# Designing a minibinder against a Caloramator PRC-barrel protein

The target is a PRC-barrel domain-containing protein from Caloramator.

Target sequence: MLRFLDIKGREVFFSNRKIGFLEDIIVDCKNKKIALYVINPTNEKGFYYARINDVTFEEDNIVLNNKCYKVNNIKNKWLQKYLLSRILGVNVMDDNSKDYGSLADVIFDEKTGNIRALVISLGIFDDLVNGRRVILLDNEDILNSKEIIVKNTSLEIINEISIV

Starting minibinder: MKVYAEGIKFSSEALYLMDLLEKEKGVNAVDVHVRREDGKIKVNFVFVSEDSVMPQQYIVPESEATEEEAIARGLAEALKKL

Predicted structure:
Amino acid sequence: MLRFLDIKGREVFFSNRKIGFLEDIIVDCKNKKIALYVINPTNEKGFYYARINDVTFEEDNIVLNNKCYKVNNIKNKWLQKYLLSRILGVNVMDDNSKDYGSLADVIFDEKTGNIRALVISLGIFDDLVNGRRVILLDNEDILNSKEIIVKNTSLEIINEISIV
Amino acid sequence: MKVYAEGIKFSSEALYLMDLLEKEKGVNAVDVHVRREDGKIKVNFVFVSEDSVMPQQYIVPESEATEEEAIARGLAEALKKL
């Protein structure tokens, strides 16, 4: 299980050479899984995409098992709304429009790409005092760049602050 | 359906399969990238529908298919999986 904000910006290696950094993740919102990793290459403009099966997460690094490929970058506008960084900050509500906060992070299975849980912020002060909520993602939940609607209201509170 | 591909020729079969993906699976955009590597043709698709992004890969030895055939086979496989 990985958290996106823990892996964002990690160095990416191919054949023992640093090729760039993990910039973002493209989300398959309907199927609630990671579709592609977005890599910001060190020595060129643009972005490269890696499939889930082409990526191995090590303790501090990311290793590609295959060469990256460029998605035709003319207008990744179709993909921009699926960037996890664009989904972060979206308000999280239940079926009764009760407000649960905003999406702060996701927890996903790096082997399957399945998004398992949502990390929810109640605001900076509340997060420091009470920690953040974790809601298990259900198949019936709605997750996209416009809205997040959860049906399971069971919450786990996580202290994200180990130091200041 | 919007098709994003550079330097790719689509056969009549590939165009037919793209129409089926649009009509039967709701695919409204596809990005196609083809690479020859290690004696193989590697076709990478990114299919986009409402709220879904579905990467697919089809790989075939260069001795067994042309690029056009590999693309059509990859689209047919995607039609079954999506």

All structures and binding outcomes here are computational predictions, and none has been measured.

## The binder's contacts around target Trp78, Asn72 and Tyr82

What happens when the binder takes Tyr4Phe and Asp51Asn together? Tyr4 rests against target Trp78, hydrogen bonds to it, and makes a backbone bond to target Asn72. Asp51, in a loop, pairs its backbone with target Cys29 and Lys30.

Predicted affinity is much higher, and this variant becomes the incumbent, the design on which further substitutions are made. Phe4 still touches Trp78, without the hydrogen bonds. Asn51 keeps the backbone pairing, packs against target Cys29 and Asn144, and bonds to target Tyr82 and Leu143. A neutral loop residue may settle in more easily, but neither substitution can be credited alone.

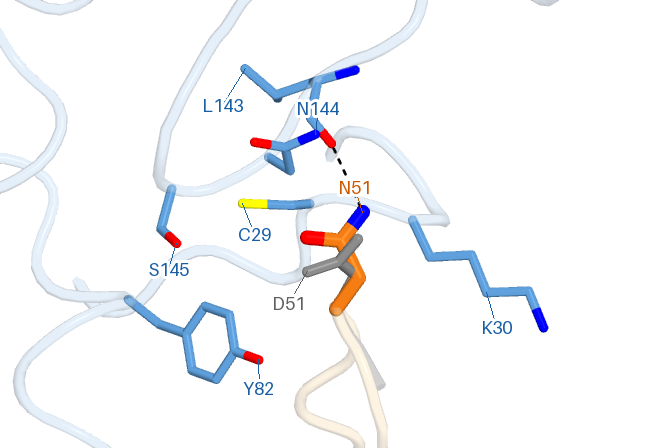
Asp51Asn, with the old side chain gray, the new one orange, and target residues including Cys29, Lys30 and Asn144 blue. The close-ups each come from a single predicted structure, whose polar contacts are dashed; only those that persist from model to model count as bonds in the text.

How does Val48Phe fare in the binder's third strand, where valine touches target Trp78 and Leu79? It is superior by the score and is carried forward. The ring lies against target Leu79 and Tyr82, probably filling this hydrophobic patch more fully. Elsewhere, binder Ser49 gains a backbone bond to Tyr82 and binder Asp31 engages target Tyr49, while binder Asn51 gives up several of its new contacts.

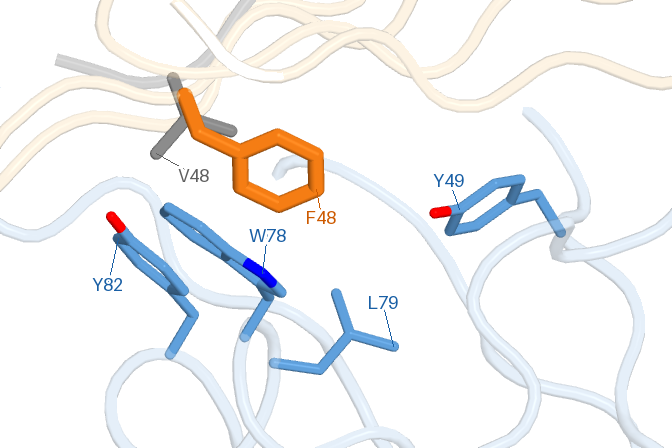
Val48Phe among target Tyr49, Trp78, Leu79 and Tyr82.

What does Val32Tyr do in the second strand, where valine's backbone bonds to target Asn72? Predicted affinity is lower, so valine stays. Tyrosine keeps that bond and adds nothing at the interface, which leaves the decline unexplained by the contacts.

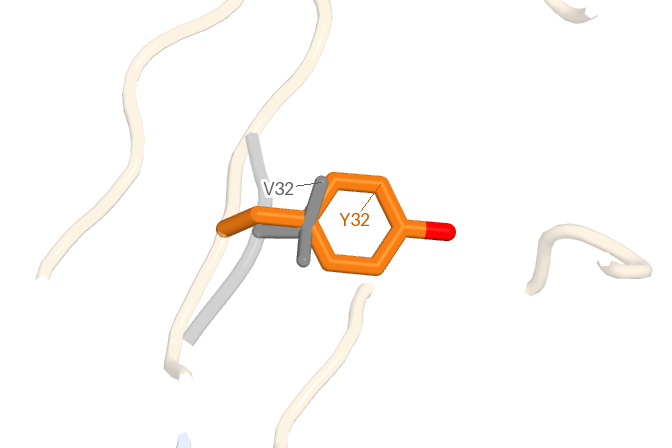
Val32Tyr, with no target residue near enough to draw.

And Val53Phe, in the fourth strand? Here valine nestles against target Ile26, Ala35 and Tyr82. The variant is far inferior by the score, and the prediction cannot place it reliably on the target. A likely reading is that this hydrophobic recess fits a small branched side chain and has no room for a ring.

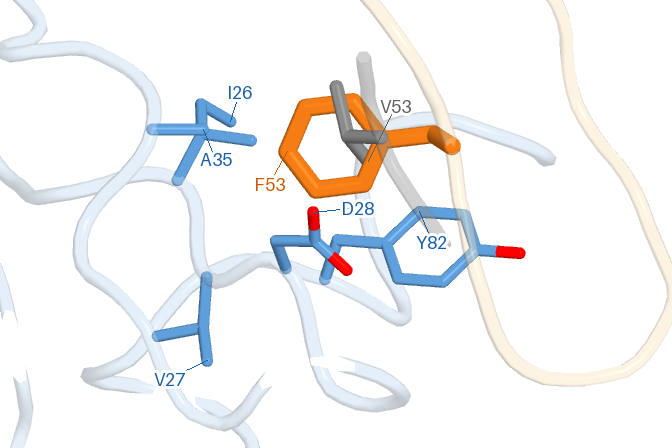
Val53Phe beside target Ile26, Ala35 and Tyr82.

## The polar contacts, from target Lys67 to Asp28

What follows from Arg35Ala? The binder's second-strand arginine lies along target Lys67 and bonds to the backbone of target Cys68. Predicted affinity is about the same, and the incumbent stands. Alanine makes no lasting contact with the target, suggesting that arginine's interactions bring little net benefit.

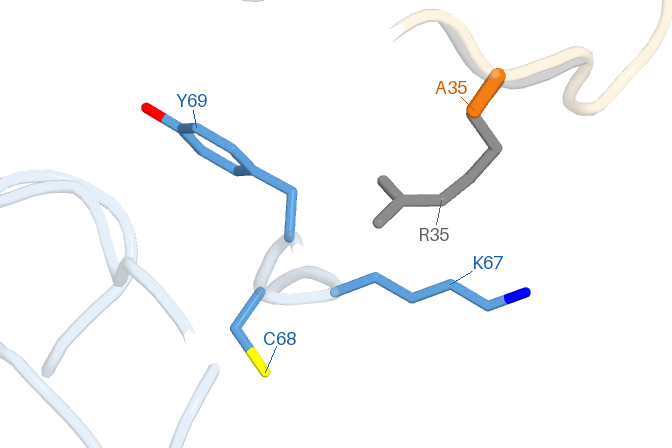
Arg35Ala near target Lys67, Cys68 and Tyr69.

Does Ser49Lys matter, at a third-strand position whose backbone bonds to target Tyr82? The variant is roughly level by the score and is not adopted. Lysine preserves the bond, as a backbone interaction generally allows. Elsewhere, binder Glu6 gains a salt bridge to target Lys70, while binder Glu50 and Ser52 lose some contact.

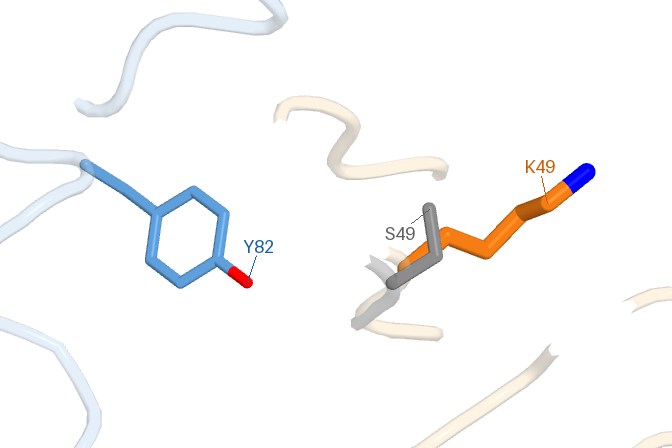
Ser49Lys next to target Tyr82.

What about Glu6Arg combined with Asp31Gln? Binder Glu6 sits in a loop, grazing target Lys70 and Asn72, while Asp31 in the second strand packs against and hydrogen bonds to target Tyr49 and Asn72.

The pair gives much lower predicted affinity. Arg6 only skims the target, Gln31 loses aspartate's bonds, and binder Val32 loses its backbone bond to Asn72. The longer glutamine may disrupt a closely fitted network, and arginine may be unwelcome near Lys70, but their effects cannot be separated.

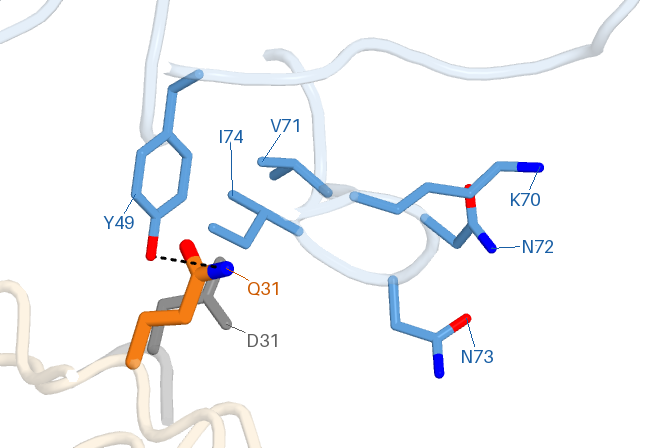
Asp31Gln amid target Tyr49, Lys70, Val71 and Asn72.

How does the fourth strand respond to Ser52Tyr? Serine hydrogen bonds to target Asp28 and touches target Lys30. By the score, the variant is inferior. Tyrosine still meets Lys30 but loses the Asp28 bond, plausibly because its hydroxyl sits too far from the backbone to take serine's place.

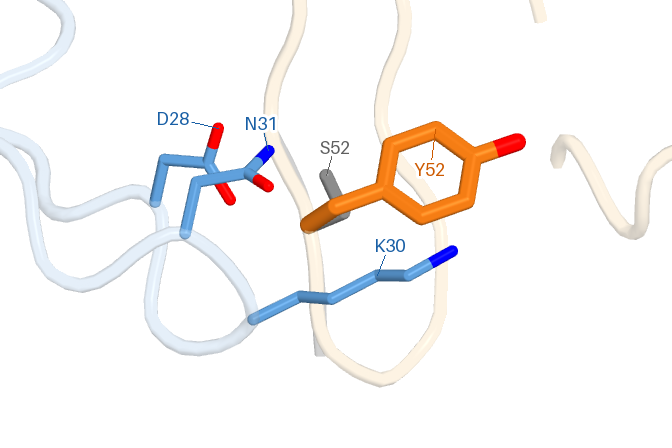
Ser52Tyr alongside target Asp28, Lys30 and Asn31.

## The binder's first strand and loops

What is the effect of Phe4Glu, given that the incumbent's first-strand ring leans on target Asn73? Predicted affinity comes out lower. Glutamate makes a backbone bond to target Asn72 but gives up the packing. This surface, close to target Trp78, seems to suit an aromatic ring better than a charge.

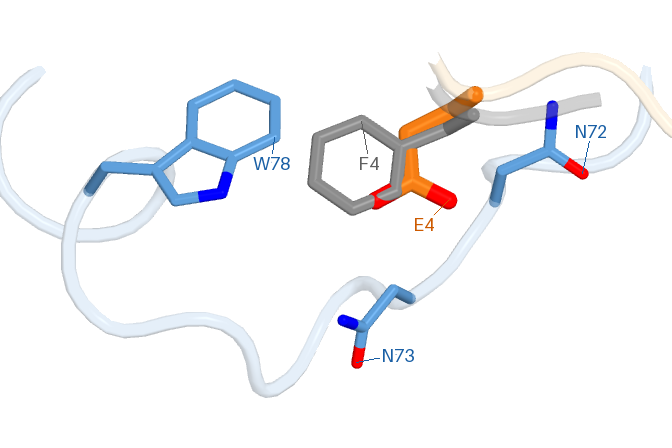
Phe4Glu near target Asn72, Asn73 and Trp78.

Where does Asn51Met lead? The binder's asparagine now holds target Cys29 and Lys30 through backbone pairing. Predicted affinity is essentially unchanged, and asparagine stays. Methionine retains the pairing and adds packing against target Lys30 and Asn144. Since these quite different neutral residues perform alike, the backbone probably does most of the work.

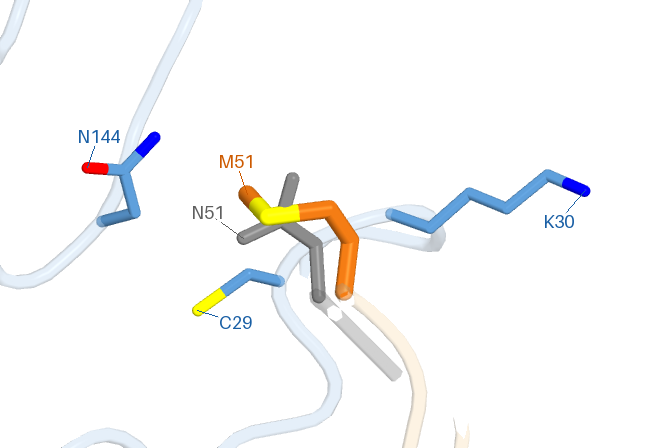
Asn51Met with target Cys29, Lys30 and Asn144.

What comes of Ala5Ile, at a binder loop position that just brushes target Asn72? Predicted affinity is much lower. Isoleucine makes equally little contact, but binder Asp31 loses its bond to the backbone of Asn72, and binder Val32 loses its bond to that residue too. The bulkier, branched side chain may push the neighboring strand out of position.

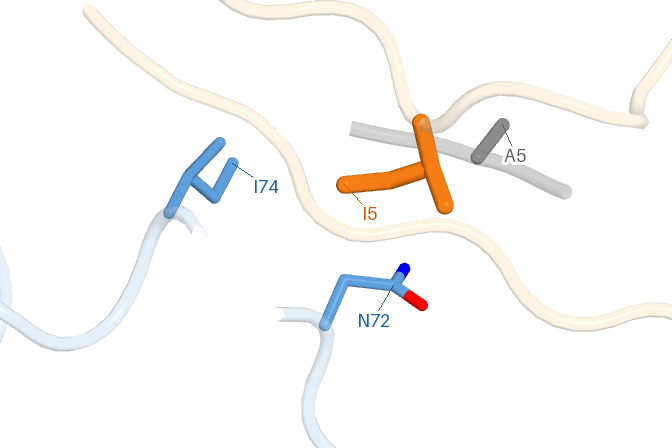
Ala5Ile near target Asn72 and Ile74.

Does Glu50Ser make a difference, where the binder's loop makes a backbone bond to target Lys81? The variant is inferior by the score. Serine has only glancing contact with target Lys81 and Tyr82. The lost bond is a weak explanation, since it also vanishes in variants with unchanged predicted affinity. Removing a negative charge near the lysine may matter more.

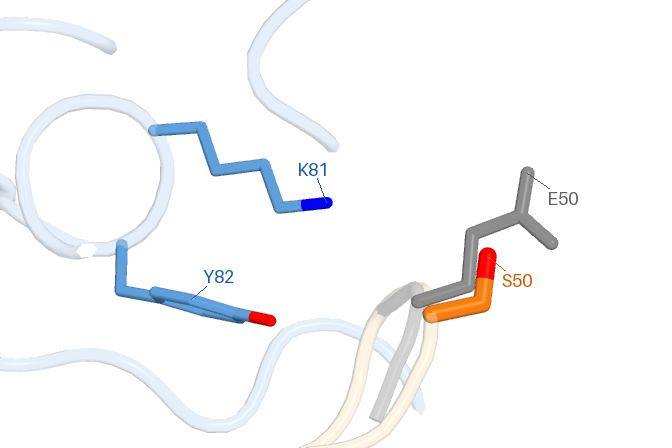
Glu50Ser beside target Lys81 and Tyr82.

## Around target Tyr69, Lys70 and Asp28

How do Asn44Leu and Ser52His perform together? Binder Asn44, in the third strand, touches target Tyr69, and Ser52 contacts target Asp28 and Lys30. This variant is far inferior to the incumbent by the score. Yet Leu44 packs against target Tyr49 and Tyr69, and His52 keeps the Asp28 hydrogen bond while adding packing. These contacts do not account for the drop, and either substitution could be responsible.

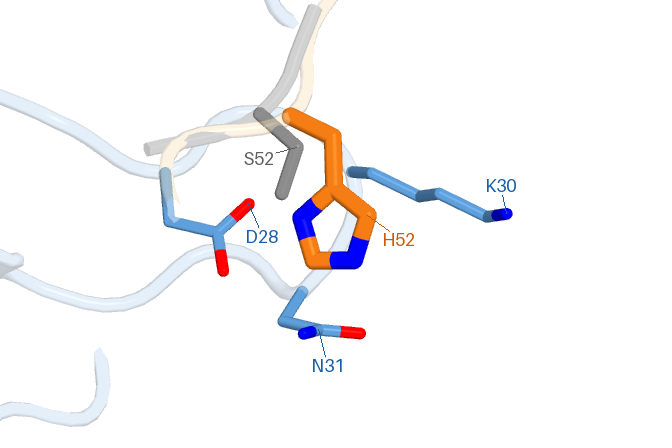
Ser52His with target Asp28, Lys30 and Asn31.

What does Glu6Ser change, when the binder's glutamate only grazes target Lys70 and Asn72? Predicted affinity is lower. Serine stays marginally in touch with Asn72 and no longer reaches Lys70. Although new hydrogen bonds appear elsewhere, they may not make up for a lost attraction between opposite charges.

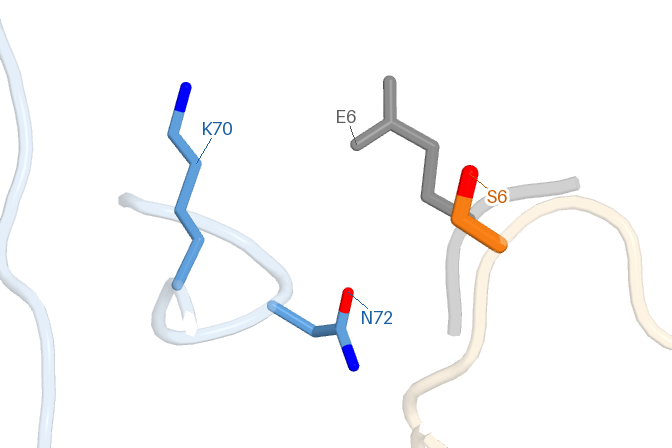
Glu6Ser near target Lys70 and Asn72.

And Arg35Lys, replacing the binder arginine that meets target Lys67 and the Cys68 backbone? The result is much lower predicted affinity. Lysine loses those interactions and puts its positive charge close to Lys67. Because alanine is tolerated here, repulsion is a likelier cause than lost contacts. Arginine may escape it by spreading its charge and bonding to the backbone.

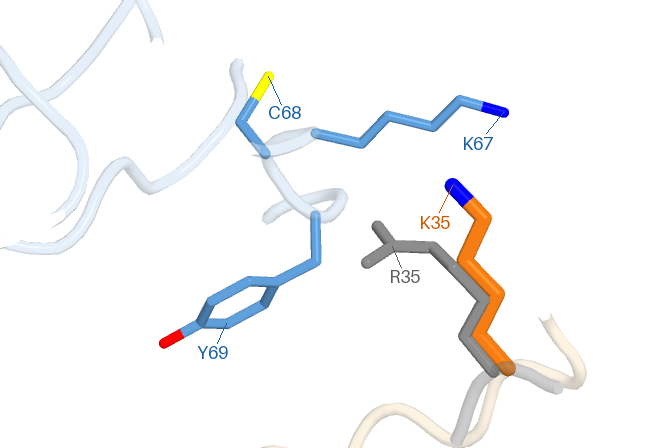
Arg35Lys facing target Lys67, Cys68 and Tyr69.

What happens with Glu6Gln, which keeps the size of the binder residue skirting target Lys70 and Asn72 but removes its charge? It proves inferior by the score. Like serine, glutamine retains only a faint contact with Asn72, strengthening the inference that negative charge is what counts here.

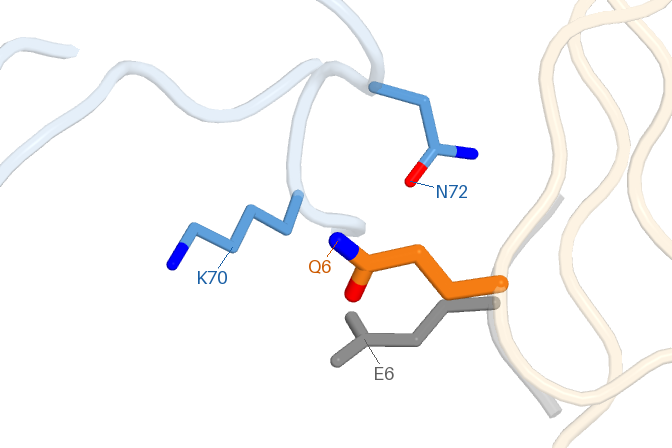
Glu6Gln beside target Lys70 and Asn72.

How does His33Asn fare in the second strand, where histidine rests on target Tyr69? Predicted affinity is higher, and the variant becomes the incumbent. Asparagine keeps that contact and hydrogen bonds to target Asn72 and the backbone of target Lys70. Binder Glu6 also forms a salt bridge with Lys70, and binder Asp31 bonds to target Asn73. The compact amide appears to fit this polar stretch better than the ring.

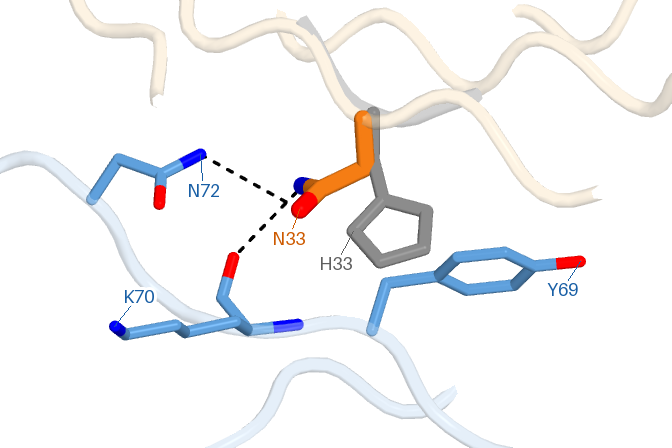
His33Asn against target Tyr69, Lys70 and Asn72.

## What this target wants from a binder

The best design overall carries Tyr4Phe, His33Asn, Val48Phe and Asp51Asn, and its predicted affinity is much higher than the starting design's.

Final sequence: MKVFAEGIKFSSEALYLMDLLEKEKGVNAVDVNVRREDGKIKVNFVFFSENSVMPQQYIVPESEATEEEAIARGLAEALKKL

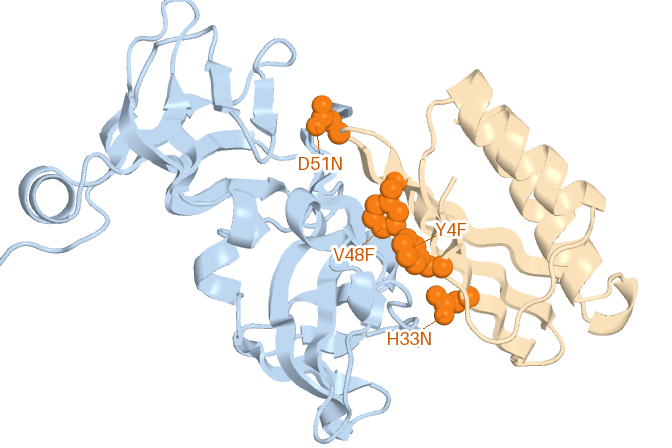
The final complex, with the target pale blue, the binder pale orange, and side chains that differ from the start as orange spheres.

The predictions favor hydrophobic side chains sized to their sites: phenylalanine at binder position 48 against target Trp78, Leu79 and Tyr82, an aromatic ring at position 4, and a small valine at 53. Along the target's Tyr69 to Asn73 stretch, they favor short hydrogen bonding residues, binder Asp31 and Asn33, supported by the backbone of binder Val32 and a negative charge at position 6.

At the other end, the favored binder has a neutral residue at 51 pairing its backbone with target Cys29 and Lys30, serine at 52 for target Asp28, and glutamate at 50 near target Lys81. Binder position 49 accepts serine or lysine, and 35 accepts arginine or alanine.

The predictions argue against lysine at binder position 35, removing the charge at 6 or 50, and the bulkier residues tried at 5, 32, 52 and 53. Above all, they favor keeping the hydrogen bonds around target Asn72 intact while filling the hydrophobic surface without crowding it.